Target, an actinomycete RNA-binding protein associated with RNase E/G (possibly a single domain of it): MELGSDAAGTWLWMPQGTVAETPSGPYNAIPGLRVIPVGKMWSAYFVPSSPVGQRPASVYVDIGTAIRRDGDVFEFVDLDLDLEQGDAGPVTVLDREEFLERSQAWSYPPELVVAAEEACASVVAALSDGIAPFDGSYVSWWQLVS

Starting design, a 72-residue minibinder: QSNVIIRIYPLSFGVLVSIDEDGNPTVPPPHPGFKAFFDDDDDDDDELEELYLRMAELLIEALRQILKELNQ

Here is the predicted structure of the unmutated complex.
């Protein structure tokens, strides 16, 4: 469900039973909020804390092509370079070594690799410094659906 | 309530893109691993081709935007 937009981008609510589609088939996502920036090579997925099981809040960021929208369909190429941060935890870059190895083995254009690494670095800084949308402001969107 | 669909195309599936001698994005044949993802099913090389072309379209558009920004 599309909730609206702000300076960070378009906010989507992904309720229980929401299906993400991949070439390997659909899968169910944990309920959460996705923000889709305009023209940036990332999008963020916020998983609020759960009272069931006392699961802490977390955020997951995909580095990929800028998300293209066609009606109710949002799609992008995932560069398989991702970031995550648990509540008050460290920023972790996932699979960076594998990404760099693939870039050489499959001869990715250098311009694509540089753009992906710059997007990744900008997200590391924003997560580390608590800069919007990583400043907890997603809670206002969460309150609309909780 | 609207049905929002998120479609994710991992680059590790083997879709390739390059920049030719004239500086234009191009799409070479897919990496051999691309077929391996889809060999389970029977029928349609047409579905595989459509998937490849869709991923290639997204990559080409992204690379054009990157190149445009580098020229600013």
């Amino acid at each position: 469900m599309e909730l609206g937009s702000d300076a960070a981008g378009t906010w989507l609510w992904m309720p229980q039973g929401t299906v993400a589609e991949t070439p390997s088939g659909p899968y169910n996502a944990i309920p959460g909020l996705r923000v889709i920036p305009v023209g940036k090579m990332w999008s963020a997925y916020f998983v609020p804390s759960s009272p069931v099981g006392q699961r802490p809040a977390s955020v997951y960021v995909d580095i990929g092509t800028a998300i293209r929208r066609d009606g109710d369909v949002f799609e992008f190429v995932d560069l398989d370079l991702d970031l995550e941060q648990g509540d008050a935890g460290p920023v972790t870059v996932l699979d960076r070594e594998e990404f760099l190895e693939r870039s050489q083995a499959w001869s990715y254009p250098p311009e694509l690799v540089v753009a992906a690494e710059e997007a990744c670095a900008s997200v590391v800084a924003a997560l580390s410094d608590g800069i919007a949308p990583f400043d907890g402001s997603y809670v206002s969107w969460w309150q609309l659906v909780s | 309530q609207s049905n929002v669909i998120i479609r994710i195309y991992p680059l590790s599936f083997g879709v390739l893109v390059s920049i030719d001698e004239d500086g234009n994005p191009t799409v070479p044949p897919p990496h051999p691993g691309f077929k391996a993802f889809f060999d389970d099913d029977d029928d349609d090389d047409d579905e595989l081709e459509e998937l490849y072309l869709r991923m290639a379209e997204l990559l080409i558009e992204a690379l054009r935007q990157i190149l445009k920004e580098l020229n600013q």

The site combined an exposed strand edge with a helical surface. The binder's first strand paired with the target strand running from Phe74 to Asp78, and the loop after it reached target Asp80, Arg102 and Trp106. The binder's second helix lay across target Arg68, Val77, Pro109, Glu111 and Leu112. All structures and effects on binding described here were computed, not measured, and reflect how a structure prediction model judged the interface.

## Round 1

Mutating valine 4 to phenylalanine, isoleucine 8 to leucine and isoleucine 66 to methionine made the modelled interface deteriorate sharply. The complex could no longer be placed reliably. Binder Val4 had rested against target Met1, Leu12 and Phe74, Ile8 against target Phe76 and Asp78, and Ile66 against the target's Met41 and helix. All three lost a β-branched side chain, so altered shape was a plausible cause.

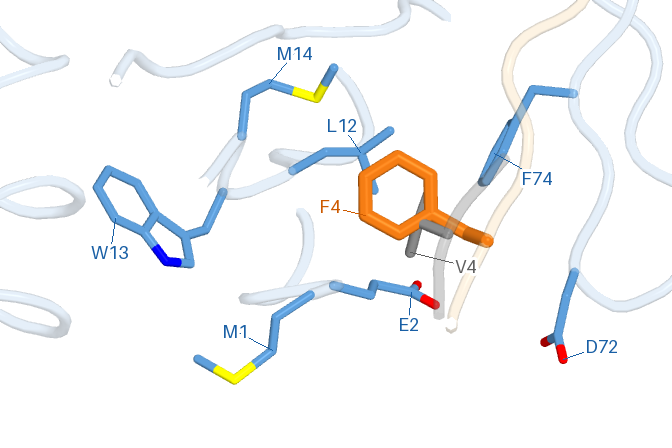
Valine 4 to phenylalanine near target Met1, Leu12 and Phe74, with the old side chain gray, the new one orange and target residues blue. In every panel, a dashed line is a polar contact in that particular model; the discussion ignores those that don't recur across predictions.

## Round 2

Isoleucine 5 to threonine with histidine 31 to leucine left the modelled interface essentially unchanged. Binder Thr5 kept the backbone hydrogen bonds to target Asp72 and Phe74, while Leu31 still touched target Trp106 without histidine's hydrogen bond, which therefore seemed dispensable. The starting sequence remained the working design.

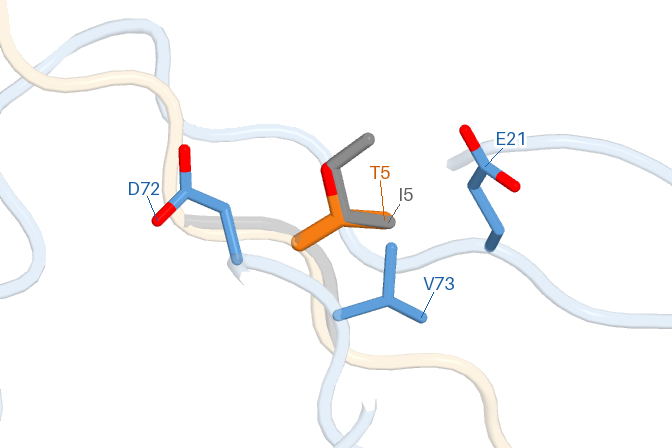
Isoleucine 5 to threonine beside target Glu21, Asp72 and Val73.

## Round 3

With isoleucine 19 to leucine and alanine 62 to arginine, the design came out far behind in the prediction. No dependable pose emerged. Binder Ile19, on the second strand, had touched target Pro109 and Glu111. Binder Ala62 had faced target Thr65 from the second helix, where a long, charged arginine may not have fitted.

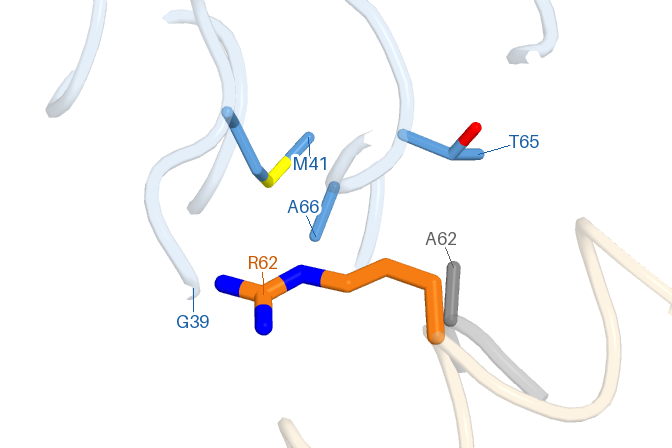
Alanine 62 to arginine near target Met41 and Thr65.

## Round 4

The modelled interface deteriorated after arginine 7 to threonine, leucine 51 to tyrosine and leucine 70 to lysine. Binder Thr7 preserved the strand pairing but lost arginine's salt bridge to target Glu21 and its packing on Val73 and Glu75. Binder Tyr51 still met target Pro23, and Lys70 traded packing for a salt bridge with target Glu111. Binder His31 also left target Trp106, so the cost could not be traced to one mutation.

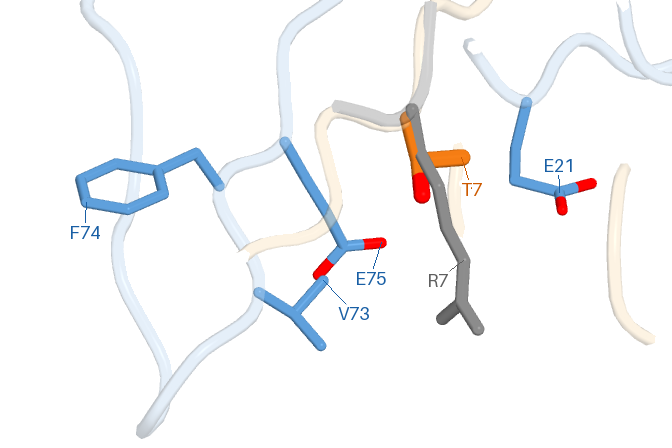
Arginine 7 to threonine near target Glu21, Val73 and Glu75.

## Round 5

Asparagine 3 to lysine and proline 10 to valine put the design well behind in the prediction. Its placement became uncertain. Binder Asn3 had only grazed target Asp72, whereas Pro10 had leaned on target Pro23 at the end of the first strand. These sparse contacts did not explain so large a loss.

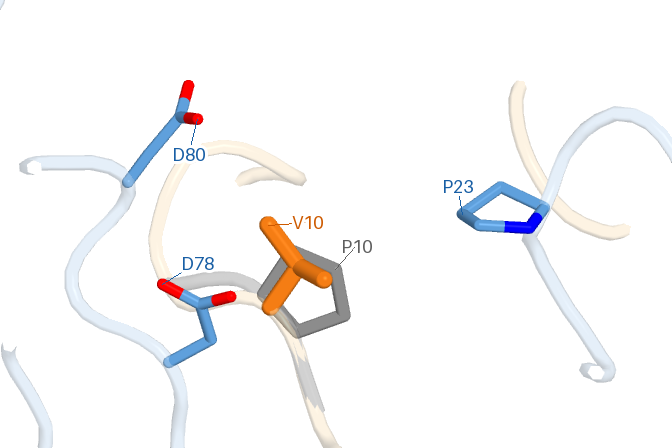
Proline 10 to valine near target Pro23, Asp78 and Asp80.

## Round 6

Arginine 7 to lysine, proline 10 to alanine and leucine 58 to asparagine caused a steep deterioration of the modelled interface. No reliable complex was obtained. Lysine kept the charge at position 7, and alanine removed the ring that had touched target Pro23. Binder Leu58 had covered target Arg68, Glu75, Phe76 and Val77, making a polar replacement there a likely liability.

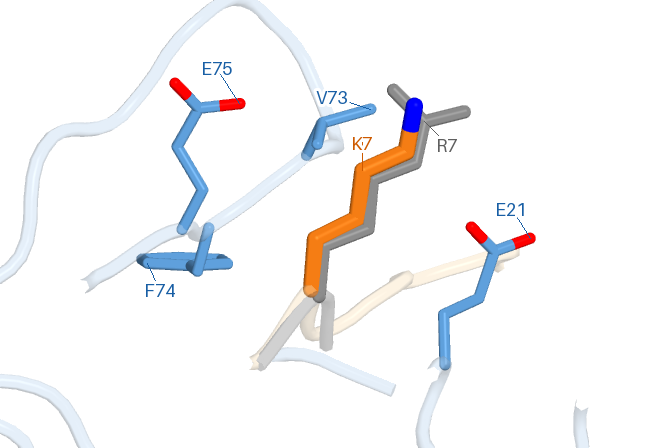
Arginine 7 to lysine near target Glu21, Val73 and Glu75.

## Round 7

The variant carrying serine 12 to leucine and glutamate 57 to valine came out behind in the prediction. Binder Leu12 touched target Asp80 and Arg102 but lacked serine's hydrogen bonds to Asp80, and neighbouring Leu11 lost its backbone bond to the same residue. Binder Val57 gave up the salt bridge to target Arg68. Both mutations placed hydrocarbon beside a charged group, probably a poor exchange.

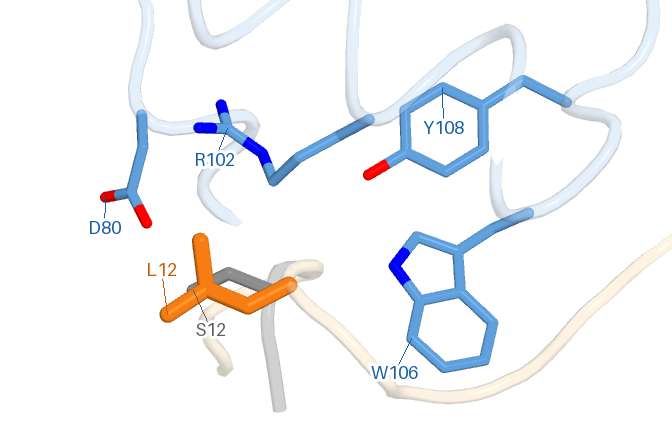
Serine 12 to leucine near target Asp80, Arg102 and Trp106.

## Round 8

Isoleucine 5 to tryptophan and leucine 16 to methionine made the modelled interface deteriorate. Binder Trp5 packed on target Asp72 and Val73, while Met16 moved from target Trp106 to Tyr108, Pro109 and Leu112. Target Glu21 lost its bonds to binder residues 6 to 8, suggesting that the bulky ring had displaced that target loop.

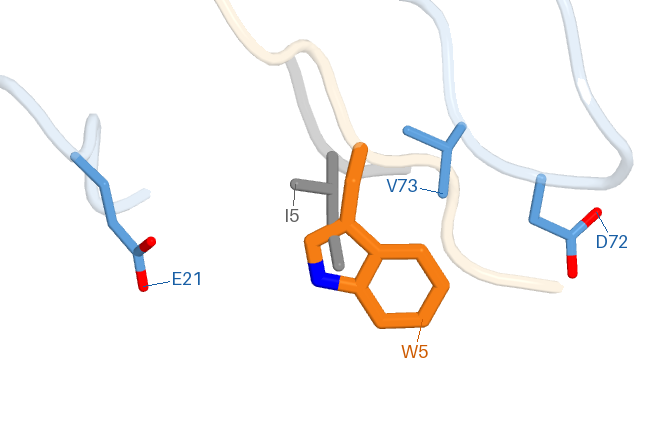
Isoleucine 5 to tryptophan beside target Glu21, Asp72 and Val73.

## Round 9

With isoleucine 8 to valine and leucine 11 to methionine, the modelled interface improved. Binder Val8 retained isoleucine's contacts with a smaller, still β-branched side chain. Binder Met11 kept target Val77, Leu79 and Tyr108 and also reached Leu112, so its flexible chain may have filled this hydrophobic patch better. Neither mutation was tested alone, and both entered the working design.

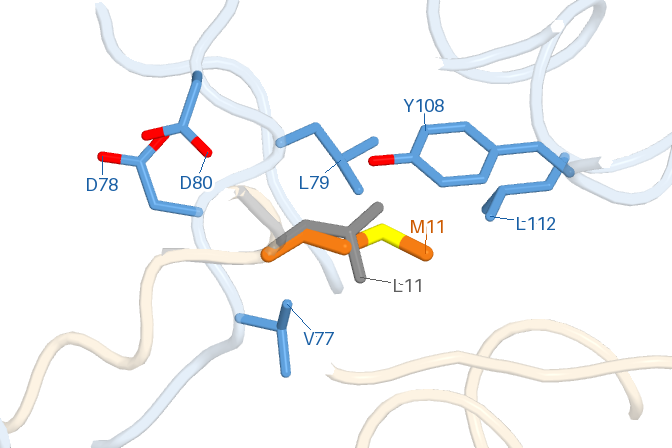
Leucine 11 to methionine among target Val77, Leu79, Tyr108 and Leu112.

## Round 10

Aspartate 43 to leucine together with glutamate 57 to serine came out ahead in the prediction. Binder Ser57 replaced the salt bridge to target Arg68 with a hydrogen bond, keeping a polar partner that valine had not offered. Position 43, in an acidic binder loop, made no consistent target contact in either form. The contacts did not clearly explain the gain, and both mutations were carried forward.

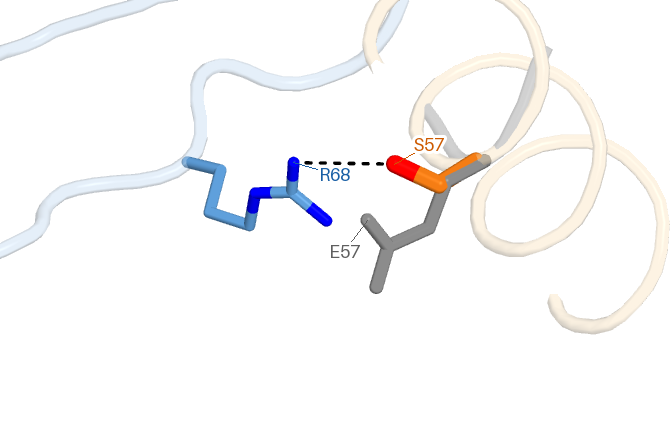
Glutamate 57 to serine beside target Arg68.

## Round 11

The modelled interface deteriorated greatly with leucine 16 to tyrosine, histidine 31 to leucine and leucine 58 to tryptophan. The binder had no convincing pose. Its residues 16 and 31 had both touched target Trp106, and Leu58 had lain over the target strand. Since Leu31 had been tolerated in round 2, crowding by the new aromatic rings seemed the likelier cause.

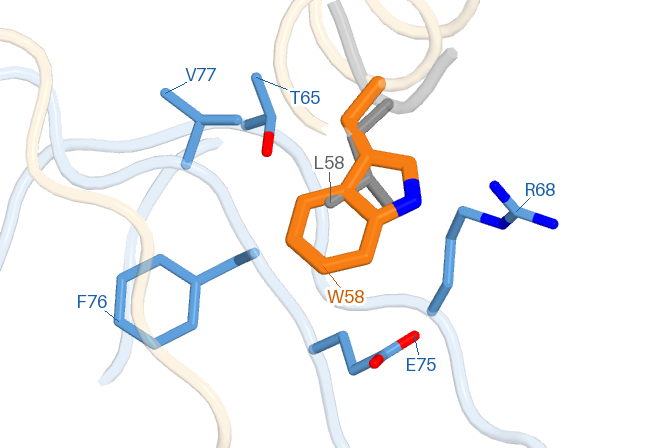
Leucine 58 to tryptophan near target Arg68, Glu75, Phe76 and Val77.

## Round 12

Arginine 7 to valine and leucine 51 to valine left the design far behind in the prediction. Binder Val7 kept the strand pairing and touched target Glu75, but lost target Val73 and the Glu21 salt bridge. Binder Val51 still reached target Pro23. Further away, binder Met11 slipped off target Leu112 and Ser12 off target Arg102, hinting at a wider shift.

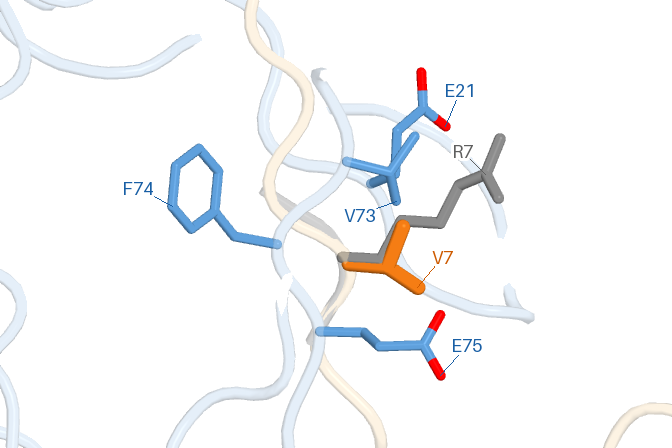
Arginine 7 to valine near target Glu21, Val73 and Glu75.

## Round 13

After isoleucine 19 to valine and leucine 51 to isoleucine, the modelled interface deteriorated. Binder residue 19 still touched target Pro109, and residue 51 still touched target Pro23. The unchanged contacts offered no explanation for the loss.

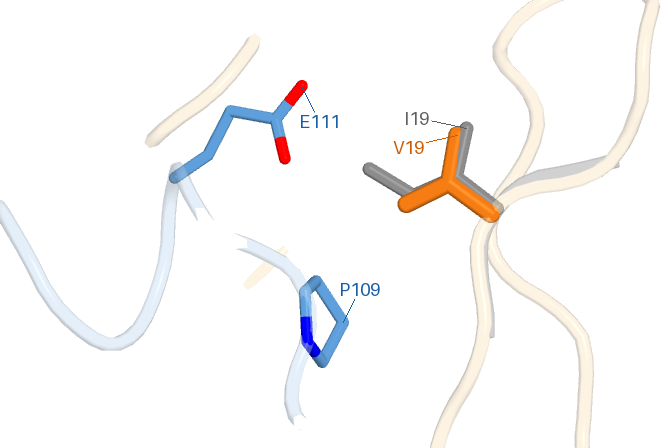
Isoleucine 19 to valine near target Pro109 and Glu111.

## Round 14

Arginine 7 to threonine, proline 10 to lysine and phenylalanine 38 to tyrosine brought the design out ahead in the prediction. Binder Pro10 had been only marginally in contact, whereas Lys10 formed salt bridges with target Glu21, Asp78 and Asp80. Binder Thr7 kept only the strand pairing, Tyr38 shifted from target Pro23 to Thr22, and binder residues 6 and 8 lost their backbone bonds to target Glu21.

Thr7 had also appeared in the weaker variant of round 4, so lysine in the acidic cluster may have compensated for the missing arginine, although no variant isolated it. All three mutations joined the working design.

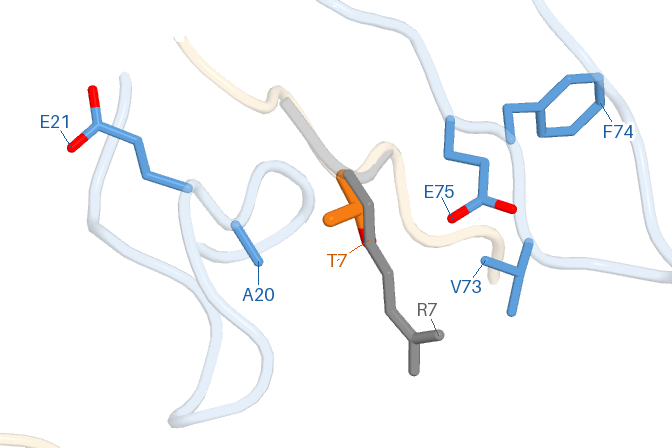
Arginine 7 to threonine near target Ala20, Glu21, Val73 and Glu75.

## Round 15

A large deterioration of the modelled interface followed isoleucine 5 to valine, leucine 59 to valine and leucine 63 to glutamate. Binder Val5 stayed paired but touched target Glu21 instead of Thr18. Binder Val59 scarcely reached target Thr65 and Val77, and Glu63 sat near target Glu111, where like charges probably repelled. Binder Met11 and Ser12 also lost their backbone bonds to target Asp80.

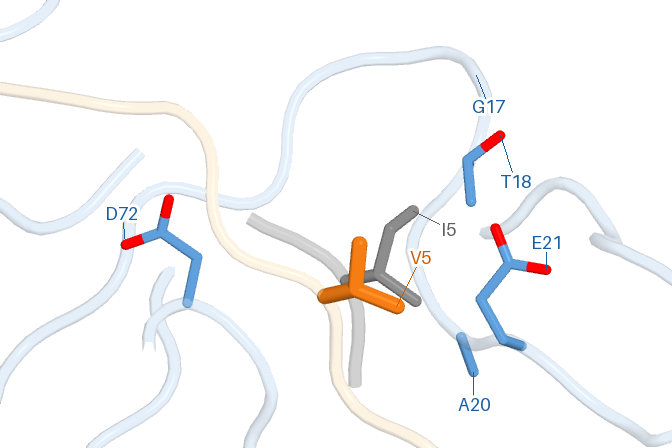
Isoleucine 5 to valine near target Thr18, Glu21 and Asp72.

## Round 16

Threonine 7 to lysine with leucine 59 to threonine came out far behind in the prediction. Binder Lys7 added packing on target Val73 and Glu75, and the strand's backbone bonds to target Glu21 returned. However, binder Thr59 largely withdrew from target Thr65 and Val77, and the backbone bonds to target Asp80 disappeared again. The parallel with round 15 suggested that position 59 needed leucine's reach.

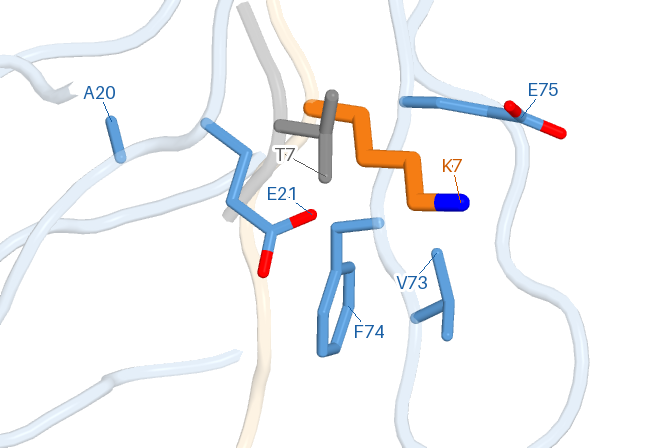
Threonine 7 to lysine near target Glu21, Val73 and Glu75.

## Round 17

With valine 4 to leucine, threonine 7 to arginine and lysine 10 to arginine, the modelled interface deteriorated markedly. Binder Leu4 added target Glu2 and Asp72 to its contacts, and Arg7 packed on target Val73 and Glu75 without regaining the Glu21 salt bridge. Binder Arg10 bridged only to target Asp80, releasing Glu21 and Asp78. Positive charge alone apparently did not reproduce lysine's fit.

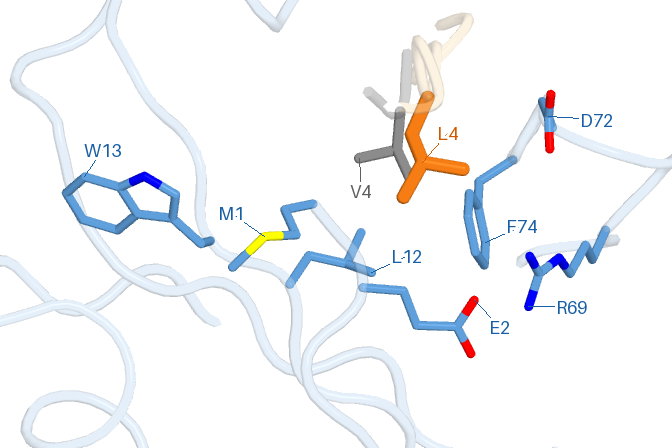
Valine 4 to leucine near target Met1, Glu2, Leu12, Asp72 and Phe74.

## Round 18

Leucine 16 to valine, isoleucine 19 to serine and arginine 54 to tyrosine set the design far behind in the prediction. Binder Tyr54 gained packing and a hydrogen bond with target Glu75, but the shorter Val16 and Ser19 nearly lost target Trp106 and Pro109, respectively. Binder Met11, Ser57 and Leu58 also shed contacts. The lost packing probably outweighed the new bond.

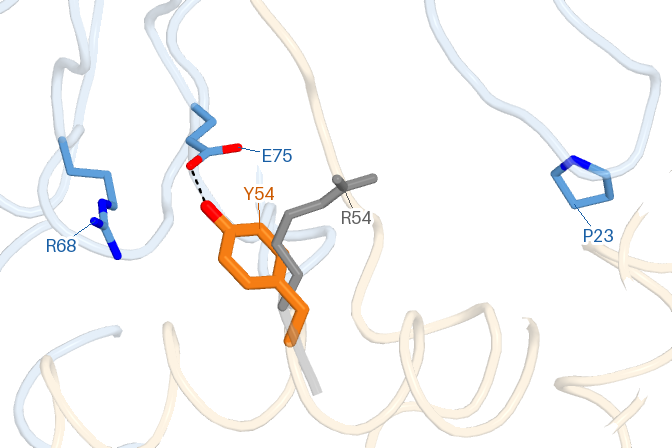
Arginine 54 to tyrosine near target Pro23, Arg68 and Glu75.

## Round 19

Serine 57 to glutamate and leucine 63 to alanine made the modelled interface deteriorate severely. No trustworthy pose remained. Glu57 had been compatible with a defined complex in the starting design, so suspicion fell mainly on the truncation of binder Leu63, which had covered target Pro109.

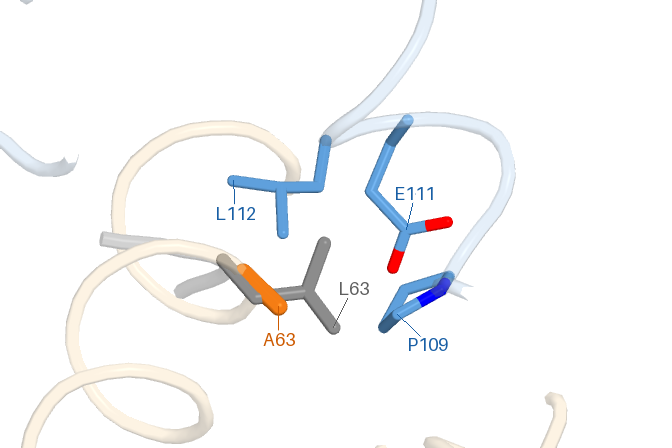
Leucine 63 to alanine near target Pro109, Glu111 and Leu112.

## The final design and what the target favored

The best design was that of round 14, which came out far ahead of the start in the prediction and had a confidently modelled interface. It differed from the start at binder Thr7, Val8, Lys10, Met11, Tyr38, Leu43 and Ser57.

Final design: QSNVIITVYKMSFGVLVSIDEDGNPTVPPPHPGFKAFYDDDDLDDDELEELYLRMASLLIEALRQILKELNQ

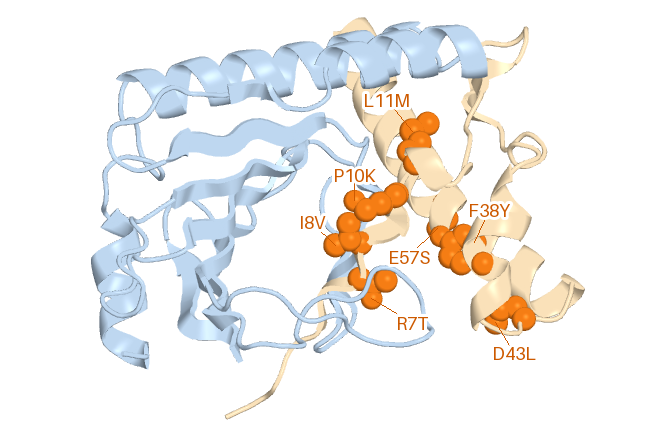
The final complex, with the target pale blue, the binder pale orange and side chains that differ from the start as orange spheres.

Because mutations were made in groups, single-position preferences remained inferences. The predictions favored a binder strand paired with target Asp72 to Asp78, with compact, β-branched residues at positions 4, 5, 7 and 8. At its end they favored binder Lys10 among target Glu21, Asp78 and Asp80, Met11 in the patch of target Val77, Leu79, Tyr108 and Leu112, and Ser12 hydrogen-bonded to target Asp80.

Elsewhere, they favored medium-sized aliphatic side chains: binder Leu58 and Leu59 over target Val77, Leu16 on target Trp106, Ile19 and Leu63 on target Pro109, and Ile66 against the target helix. A small residue suited position 62, and a small polar one suited position 57 opposite target Arg68.

The predictions argued against large aromatics at binder positions 4, 5, 16 and 58, shortened side chains at 16, 19, 59 and 63, an acid beside target Glu111, and changes that loosened the hydrogen bonds to target Asp80.